# Side-chain substitutions in an antibody against a DUF1059 protein

The target was a small protein containing a DUF1059 domain.

Target sequence: MARQYIDCREFPSDSKCSIAISADSQEELLEAAVQHAVAVHGAKDTPEFREEVRRSMHAGTPPLKVA

The binder was an antibody Fv, comprising heavy-chain (HC) and light-chain (LC) variable domains.

Starting sequences: VH: QVQLLESGGKLVKPGGSLRLSCAASGFTVGDYWMIWIRQAPGKGLEWISYITAGPGREIYADSLMGRFTISRDNAKNSLYLQMNSLRTEDTAVYYCARIHLHDGGFLLLVLNIDHWGQGTLVTVSS VL: DIVMTQSPLSLPVTPGEPASISCRSSQSLLFSNGINRFEWYLQKPGQSPQLLIYLASNRASGVPDRFSGSGSGTDFTLKISRVEAEDAGVYYCMQYLLFTITFGGGTKVEIK

Predicted structure:
Amino acid sequence: MARQYIDCREFPSDSKCSIAISADSQEELLEAAVQHAVAVHGAKDTPEFREEVRRSMHAGTPPLKVA
Amino acid sequence: QVQLLESGGKLVKPGGSLRLSCAASGFTVGDYWMIWIRQAPGKGLEWISYITAGPGREIYADSLMGRFTISRDNAKNSLYLQMNSLRTEDTAVYYCARIHLHDGGFLLLVLNIDHWGQGTLVTVSS
Amino acid sequence: DIVMTQSPLSLPVTPGEPASISCRSSQSLLFSNGINRFEWYLQKPGQSPQLLIYLASNRASGVPDRFSGSGSGTDFTLKISRVEAEDAGVYYCMQYLLFTITFGGGTKVEIK
């Protein structure tokens, strides 16, 4: 229903990840974001990590420019 | 070299409002998380609010109960704190600081508050 | 709601002697990915705070190796192996779990 996204540009680090992931369902977004974090950022897929991913979701679509 | 300079601290009466400014140089303020921290005279450090980078999200300490608003103006490379309904317990030195996120990225959060301004004094008194 | 409790509140130390500062959190700061979201800051007299230790045990750039941090979960310790006059100030522990930030009440280190 309501489209949501996560945006690695919110968490700028030495990795310089610029990936943003959007979906219409929170479940799709959560799975995609967790898989990205595990594969790219070395995260572990845990319930605590999944909760932080949920809290990092924004409504709408990622901005084209951030700064 | 990174510099942060707070301004706007002054004497105000209870119930009043005040806007603090923080001018940044040596980096782009929108590329970092930015934070306000205060210290009442003779007391410890208290987190007030931070704003994340990129799309941006403002996070506030619960104790403020919606009285303060953090914002940034990327064109002026500046951070702001709007303070409303001021109380005597809001008397403090207010620090602007930069949060640097190390390695890993995303929610791995290796967080350093790596540069602090000199602070600006707000006095709330009758 | 994470409470950070430091001890002692005041620590007078003779130059050249060791110092030990304790910080306890009301809940574990070891996040599920193995990172303690815990830091130490030093505020020297008349100065703004400065980062000393991050991730419970990593010294920030320029911090002498007489400073060491240890601990995990709820109990954390900062040690100074040989205190010098420039180490005087107030030491604060800090946590940043779940998008919140809490400082401990501070430990004032005084050189006698």

The site combined a hydrophobic patch around Phe11, Phe49 and Val53 with charged neighbours, including Glu10 and Glu52. Binder residues are labelled HC or LC and numbered sequentially along each chain; unlabelled residues are the target's. All structures and binding effects described here were computed, not measured.

## Trial 1: LC 30

LC leucine 30, in CDR-L1, was changed to valine. The leucine had no stable target contact. Following this substitution, the binder was predicted to bind about as strongly as before, and the starting design remained the current lead. Valine also made no stable contact, which probably explained the tolerance.

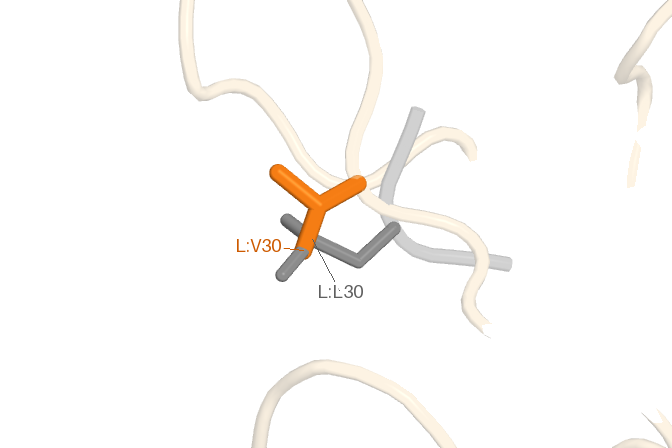
LC leucine 30 (gray) to valine (orange), with no target residue (blue in other close-ups) near enough to draw. The close-ups each come from a single predicted structure, whose polar contacts are dashed; the text goes by what most predictions agree on, which may be fewer bonds.

## Trial 2: LC 37

LC arginine 37 to tyrosine replaced a CDR-L1 residue that formed a salt bridge with Glu52. The variant was predicted to bind far worse and was dropped. No reliable binding arrangement emerged, so the tyrosine's contacts were unknown. Losing the positive charge opposite Glu52 was a plausible cause.

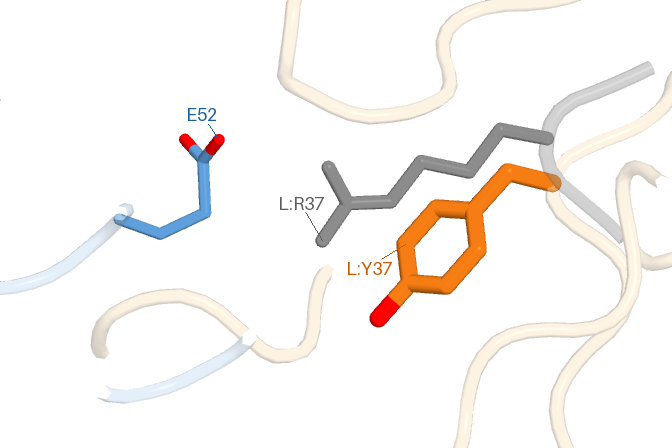
LC arginine 37 to tyrosine, beside Glu52.

## Trial 3: HC 109

HC leucine 109, which lay against Phe11 in the antibody's CDR-H3 contact region, became phenylalanine. This substitution shifted predicted binding favorably, and the variant became the current lead. The new ring still met Phe11, perhaps benefiting from aromatic packing. However, HC Leu108 gained contact with Phe49 while HC Phe106 lost Phe49 and Val53, so the cause was uncertain.

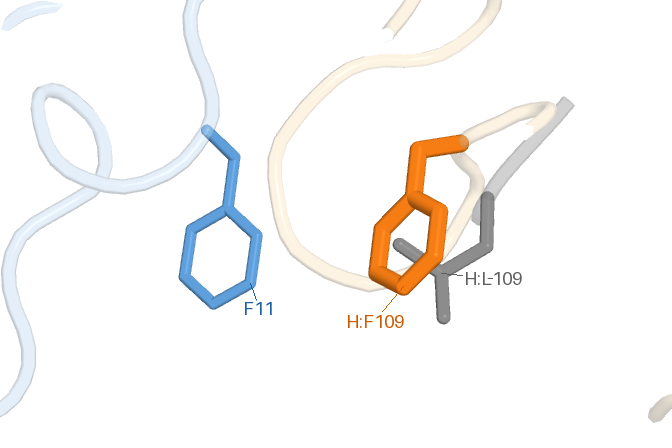
HC leucine 109 to phenylalanine, beside Phe11.

## Trial 4: HC 55 and 105, LC 31 and 97

The substitutions were HC proline 55 to histidine, HC glycine 105 to serine, LC phenylalanine 31 to valine and LC leucine 97 to arginine. The proline had nestled against Tyr5, Asp7, Glu10, His58 and Pro63, and the glycine backbone had hydrogen-bonded to Ser13. The phenylalanine had covered Phe49 and Glu52, while the leucine grazed Glu52.

Binding was expected to be far weaker than the current lead's, and the set was discarded. Histidine kept only Pro63, adding a hydrogen bond to the Lys65 backbone; the other new residues hardly reached the target. Lost packing probably mattered, although no substitution could be singled out.

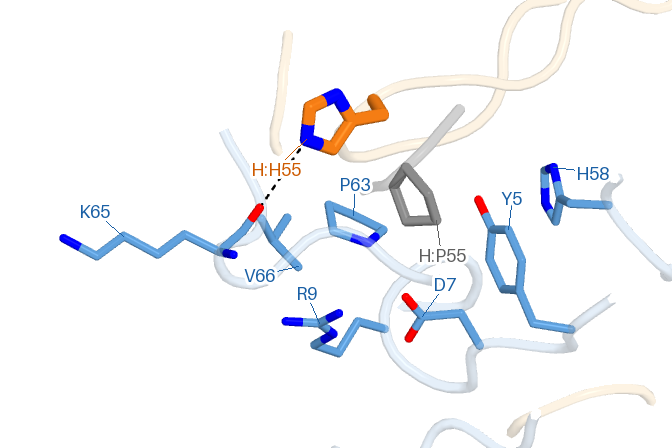
HC proline 55 to histidine, with Tyr5, Asp7, His58, Pro63 and Lys65.

## Trial 5: HC 55, LC 31, 97 and 99

HC proline 55 became glycine, LC leucine 97 became serine, and LC phenylalanines 31 and 99 became tyrosines. The first three positions had the contacts just described; LC Phe99 had rested on Phe11, Arg55 and Ser56.

The modelled interaction lost strength against the current lead, which was retained. Glycine and serine made no lasting contacts, and LC Tyr99 lost Phe11. LC Tyr31 added a hydrogen bond to Glu52, apparently too little to compensate.

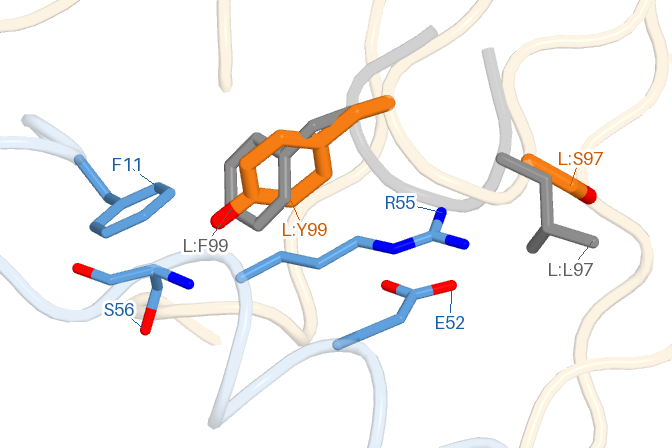
LC phenylalanine 99 to tyrosine and leucine 97 to serine, with Phe11, Glu52, Arg55 and Ser56.

## Trial 6: LC 97

LC leucine 97, the CDR-L3 residue grazing Glu52, was changed to serine alone. Afterwards, the binder was predicted to bind about as strongly as before, and the current lead stood. Serine had no persistent contact. The leucine thus seemed dispensable, pointing to the other substitutions as the source of the loss in trial 5.

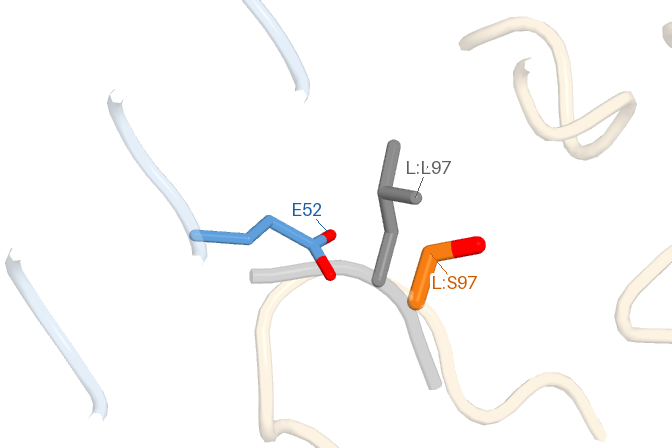
LC leucine 97 to serine, near Glu52.

## Trial 7: HC 54

HC glycine 54 to phenylalanine altered a CDR-H2 residue that only brushed Arg9 and Val66. The variant was predicted to bind better and became the current lead. The ring packed against Arg9, Pro63, Leu64 and Lys65, and the residue's backbone hydrogen-bonded to that of Glu10. HC Asp31 also gained a salt bridge with Lys65. The ring probably covered a surface that glycine, lacking a side chain, had left unused.

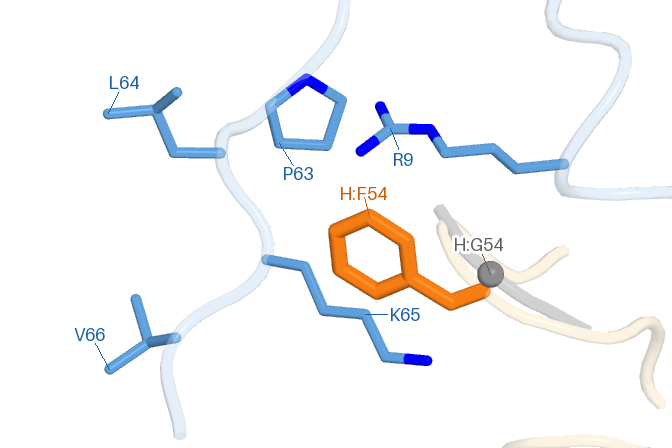
HC glycine 54 to phenylalanine, with Arg9, Pro63, Leu64 and Lys65.

## Trial 8: HC 54 and 55, LC 31 and 97

This trial combined HC phenylalanine 54 to tyrosine, HC proline 55 to arginine, LC phenylalanine 31 to tyrosine and LC leucine 97 to valine. The HC pair had spanned Tyr5, Asp7, Arg9, Glu10 and Pro63 through Lys65; both LC residues had met Glu52, and LC Phe31 also Phe49.

Placed in the current lead, the set shifted predicted binding unfavorably and was not kept. The tyrosines hydrogen-bonded to Arg9 and Glu52, respectively, and valine still grazed Glu52. However, HC Tyr54 lost Leu64, Lys65 and the Glu10 backbone bond, and arginine retained only Pro63. These losses may have outweighed the new bonds.

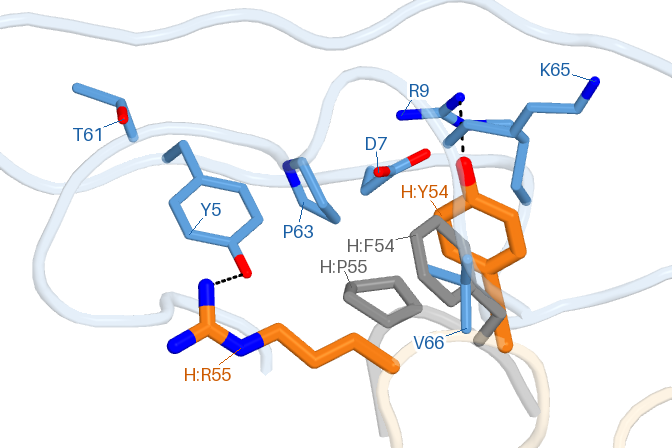
HC phenylalanine 54 to tyrosine and proline 55 to arginine, with Tyr5, Asp7, Arg9, Pro63 and Lys65.

## Trial 9: HC 54

HC phenylalanine 54 to serine removed the ring lying against Arg9 and Pro63 through Lys65. Binding was expected to be weaker than that of the current lead, so phenylalanine stayed. Serine preserved the Glu10 backbone bond but packed only on Val66, and the HC Asp31 salt bridge disappeared. The benefit therefore seemed to require the ring.

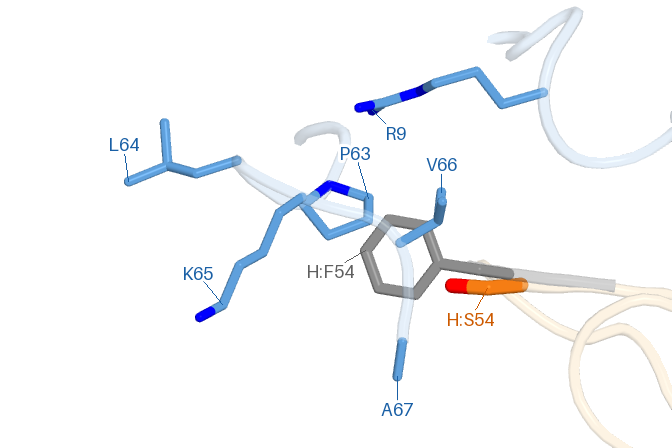
HC phenylalanine 54 to serine, with Arg9, Pro63, Lys65 and Val66.

## Trial 10: HC 104, LC 31, 33 and 37

HC glycine 104 became proline, LC phenylalanine 31 leucine, LC asparagine 33 aspartate, and LC arginine 37 tyrosine. In that order, the originals had made a backbone hydrogen bond to His41, packed on Phe49 and Glu52, skimmed Gly42, and paired with Glu52.

The computed interaction lost strength, leaving the current lead in place. Proline kept the His41 bond and added packing, but leucine and aspartate only skimmed Glu48 and Lys44, respectively. Tyrosine found no stable partner. As in trial 2, the missing salt bridge was a likely contributor.

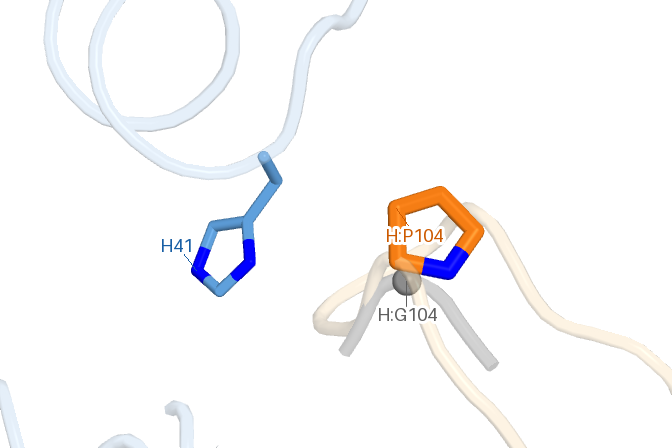
HC glycine 104 to proline, beside His41.

## Trial 11: HC 101

HC leucine 101, a CDR-H3 residue resting on Phe11, became phenylalanine. Following this substitution, the binder was predicted to bind more weakly, and leucine was retained. The ring touched both Phe11 and Pro12, so the contacts did not explain the decline.

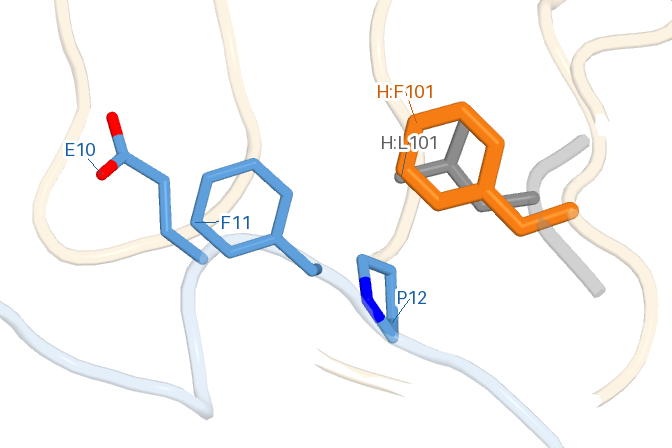
HC leucine 101 to phenylalanine, with Glu10, Phe11 and Pro12.

## Trial 12: LC 30

LC leucine 30, still without a stable contact, was again changed to valine. The variant was predicted to bind about equally and was not adopted. Valine likewise stayed clear of the target, consistent with trial 1.

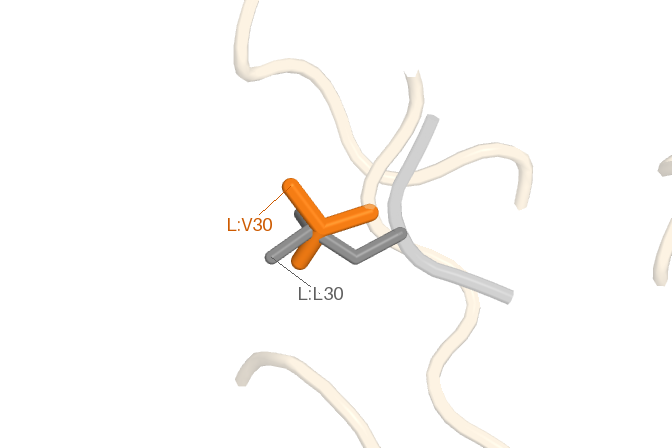
LC leucine 30 to valine, with no target residue near enough to draw.

## Trial 13: HC 30, 100 and 109, LC 32

The substitutions were HC glycine 30 to isoleucine, HC histidine 100 to arginine, HC phenylalanine 109 back to leucine, and LC serine 32 to isoleucine. The glycine and histidine had lacked stable contacts; the phenylalanine had touched Phe11, and the serine Phe49.

Together they shifted predicted binding favorably, and the variant became the current lead. HC Ile30 packed on Lys65, HC Arg100 formed a salt bridge with Asp14, and LC Ile32 covered Ala43, Thr46 and Phe49. HC Leu109 kept Phe11, while HC Phe106 regained Phe49 and Val53. Added nonpolar packing and charge pairing were both plausible causes, but no substitution's share was isolated.

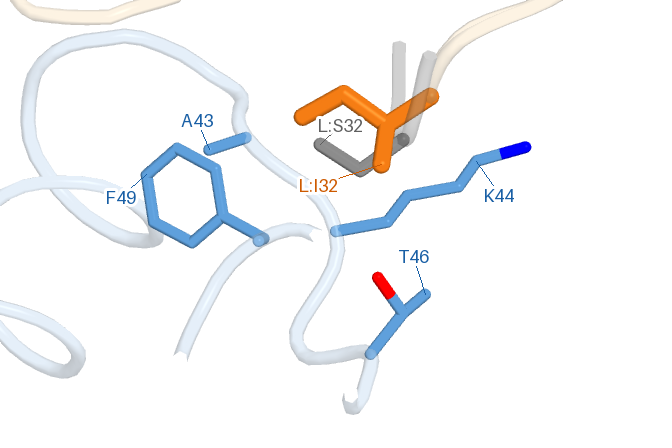
LC serine 32 to isoleucine, with Ala43, Lys44, Thr46 and Phe49.

## Trial 14: LC 99

LC phenylalanine 99, now against Glu52 and Arg55, was changed to methionine. Binding was expected to be on par with the current lead's, and that design was kept. Methionine held Glu52 but not Arg55, suggesting that the latter contact contributed little.

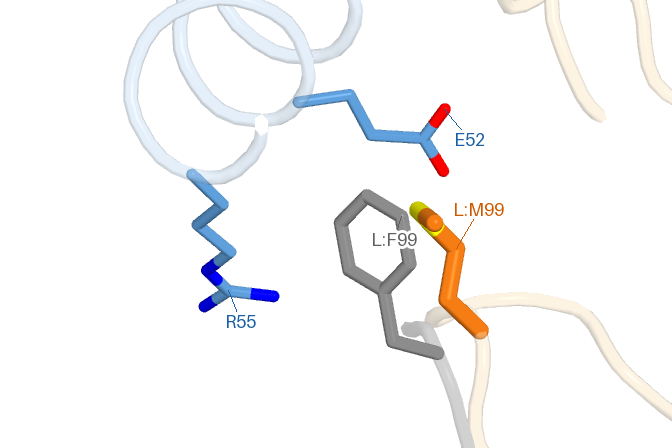
LC phenylalanine 99 to methionine, with Glu52 and Arg55.

## Trial 15: HC 54

HC phenylalanine 54, still against Arg9 and Pro63 through Lys65, became tyrosine, this time alone. The modelled interaction lost strength, and the substitution was rejected. Tyrosine kept every contact and added a hydrogen bond to the Leu64 backbone, leaving the loss unexplained by contacts. Removing water from the hydroxyl may have cost more than the bond repaid.

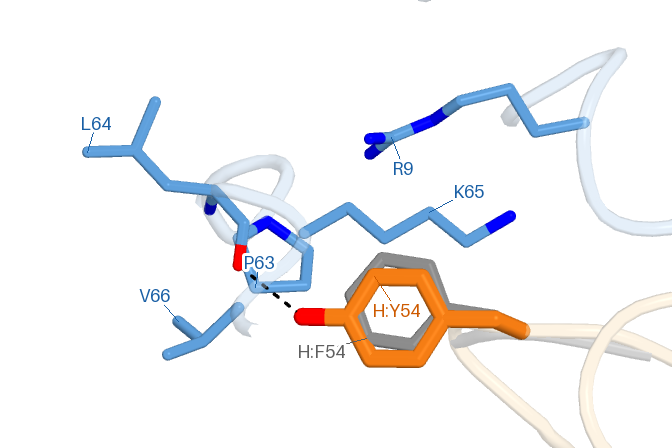
HC phenylalanine 54 to tyrosine, with Arg9, Pro63, Leu64 and Lys65.

## Trial 16: HC 56 and 108, LC 33 and 98

HC glycine 56 became serine, HC leucine 108 tyrosine, LC asparagine 33 glutamine, and LC leucine 98 phenylalanine. The glycine had brushed Glu10 and His58, and HC Leu108 had packed on His41 and Ala43. The asparagine had hydrogen-bonded to the Gly42 backbone, and the LC Leu98 backbone to Arg55.

Following these substitutions, the binder was predicted to bind far more weakly, and the current lead stood. LC Phe98 spread over Glu48, Glu51, Glu52 and Arg55, glutamine bonded to the His41 backbone, and serine grazed His58. Tyrosine, however, had no stable contact. HC Ile30 and HC Asp31 also lost Lys65, and HC Trp33 lost its Glu10 bond, suggesting a broader disturbance of the fit.

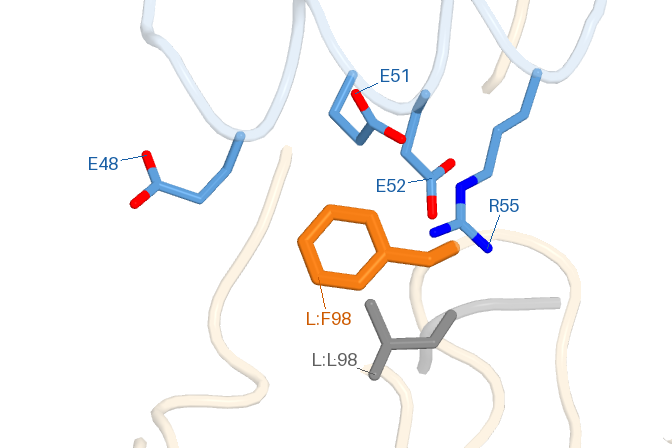
LC leucine 98 to phenylalanine, with Glu48, Glu51, Glu52 and Arg55.

## Trial 17: HC 106

HC phenylalanine 106 to asparagine replaced a CDR-H3 ring seated among Ile6, Cys8, Phe11, Ala37, His41, Phe49 and Val53. The variant was predicted to bind worse and was dropped. Asparagine scarcely reached His41, and neighbouring backbone bonds to Ser13, Asp14 and His41 vanished. A small polar side chain probably could neither fill this hydrophobic pocket nor anchor the loop.

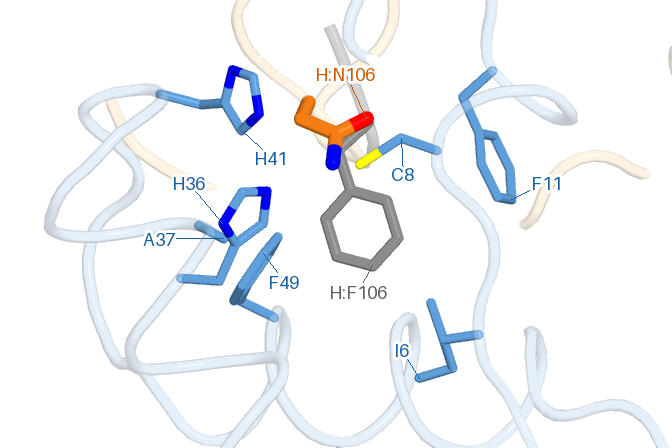
HC phenylalanine 106 to asparagine, with Ile6, Cys8, Phe11, Ala37, His41 and Phe49.

## What the predictions favored

The best design came from trial 13 and was predicted to bind far better than the start, with a confidently modelled interface. It differed by HC Ile30, HC Phe54, HC Arg100 and LC Ile32.

Final sequences: VH: QVQLLESGGKLVKPGGSLRLSCAASGFTVIDYWMIWIRQAPGKGLEWISYITAFPGREIYADSLMGRFTISRDNAKNSLYLQMNSLRTEDTAVYYCARIRLHDGGFLLLVLNIDHWGQGTLVTVSS VL: DIVMTQSPLSLPVTPGEPASISCRSSQSLLFINGINRFEWYLQKPGQSPQLLIYLASNRASGVPDRFSGSGSGTDFTLKISRVEAEDAGVYYCMQYLLFTITFGGGTKVEIK

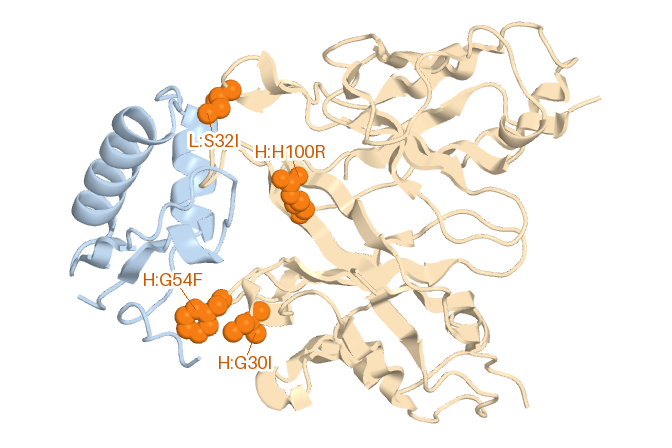
The final complex, with the target pale blue, the binder pale orange and side chains differing from the start as orange spheres.

The predictions favored a nonpolar CDR-H3 core, with HC Phe106 in the pocket and leucines around Phe11 and His41. In CDR-H2, they favored phenylalanine at HC 54 against Pro63, probably with proline beside it at HC 55. Charges were complementary: LC Arg37 met Glu52, HC Arg57 met Glu10, HC Arg100 met Asp14, and HC Asp31 met Lys65, although only the first of these was substituted alone. The isoleucines at HC 30 and LC 32 were supported only as part of a group.

LC 30, 97 and 99 tolerated the single substitutions tried. The predictions argued against tyrosine at LC 37, serine or tyrosine at HC 54, phenylalanine at HC 101 and asparagine at HC 106, and against assuming that an extra contact or hydrogen bond strengthens binding.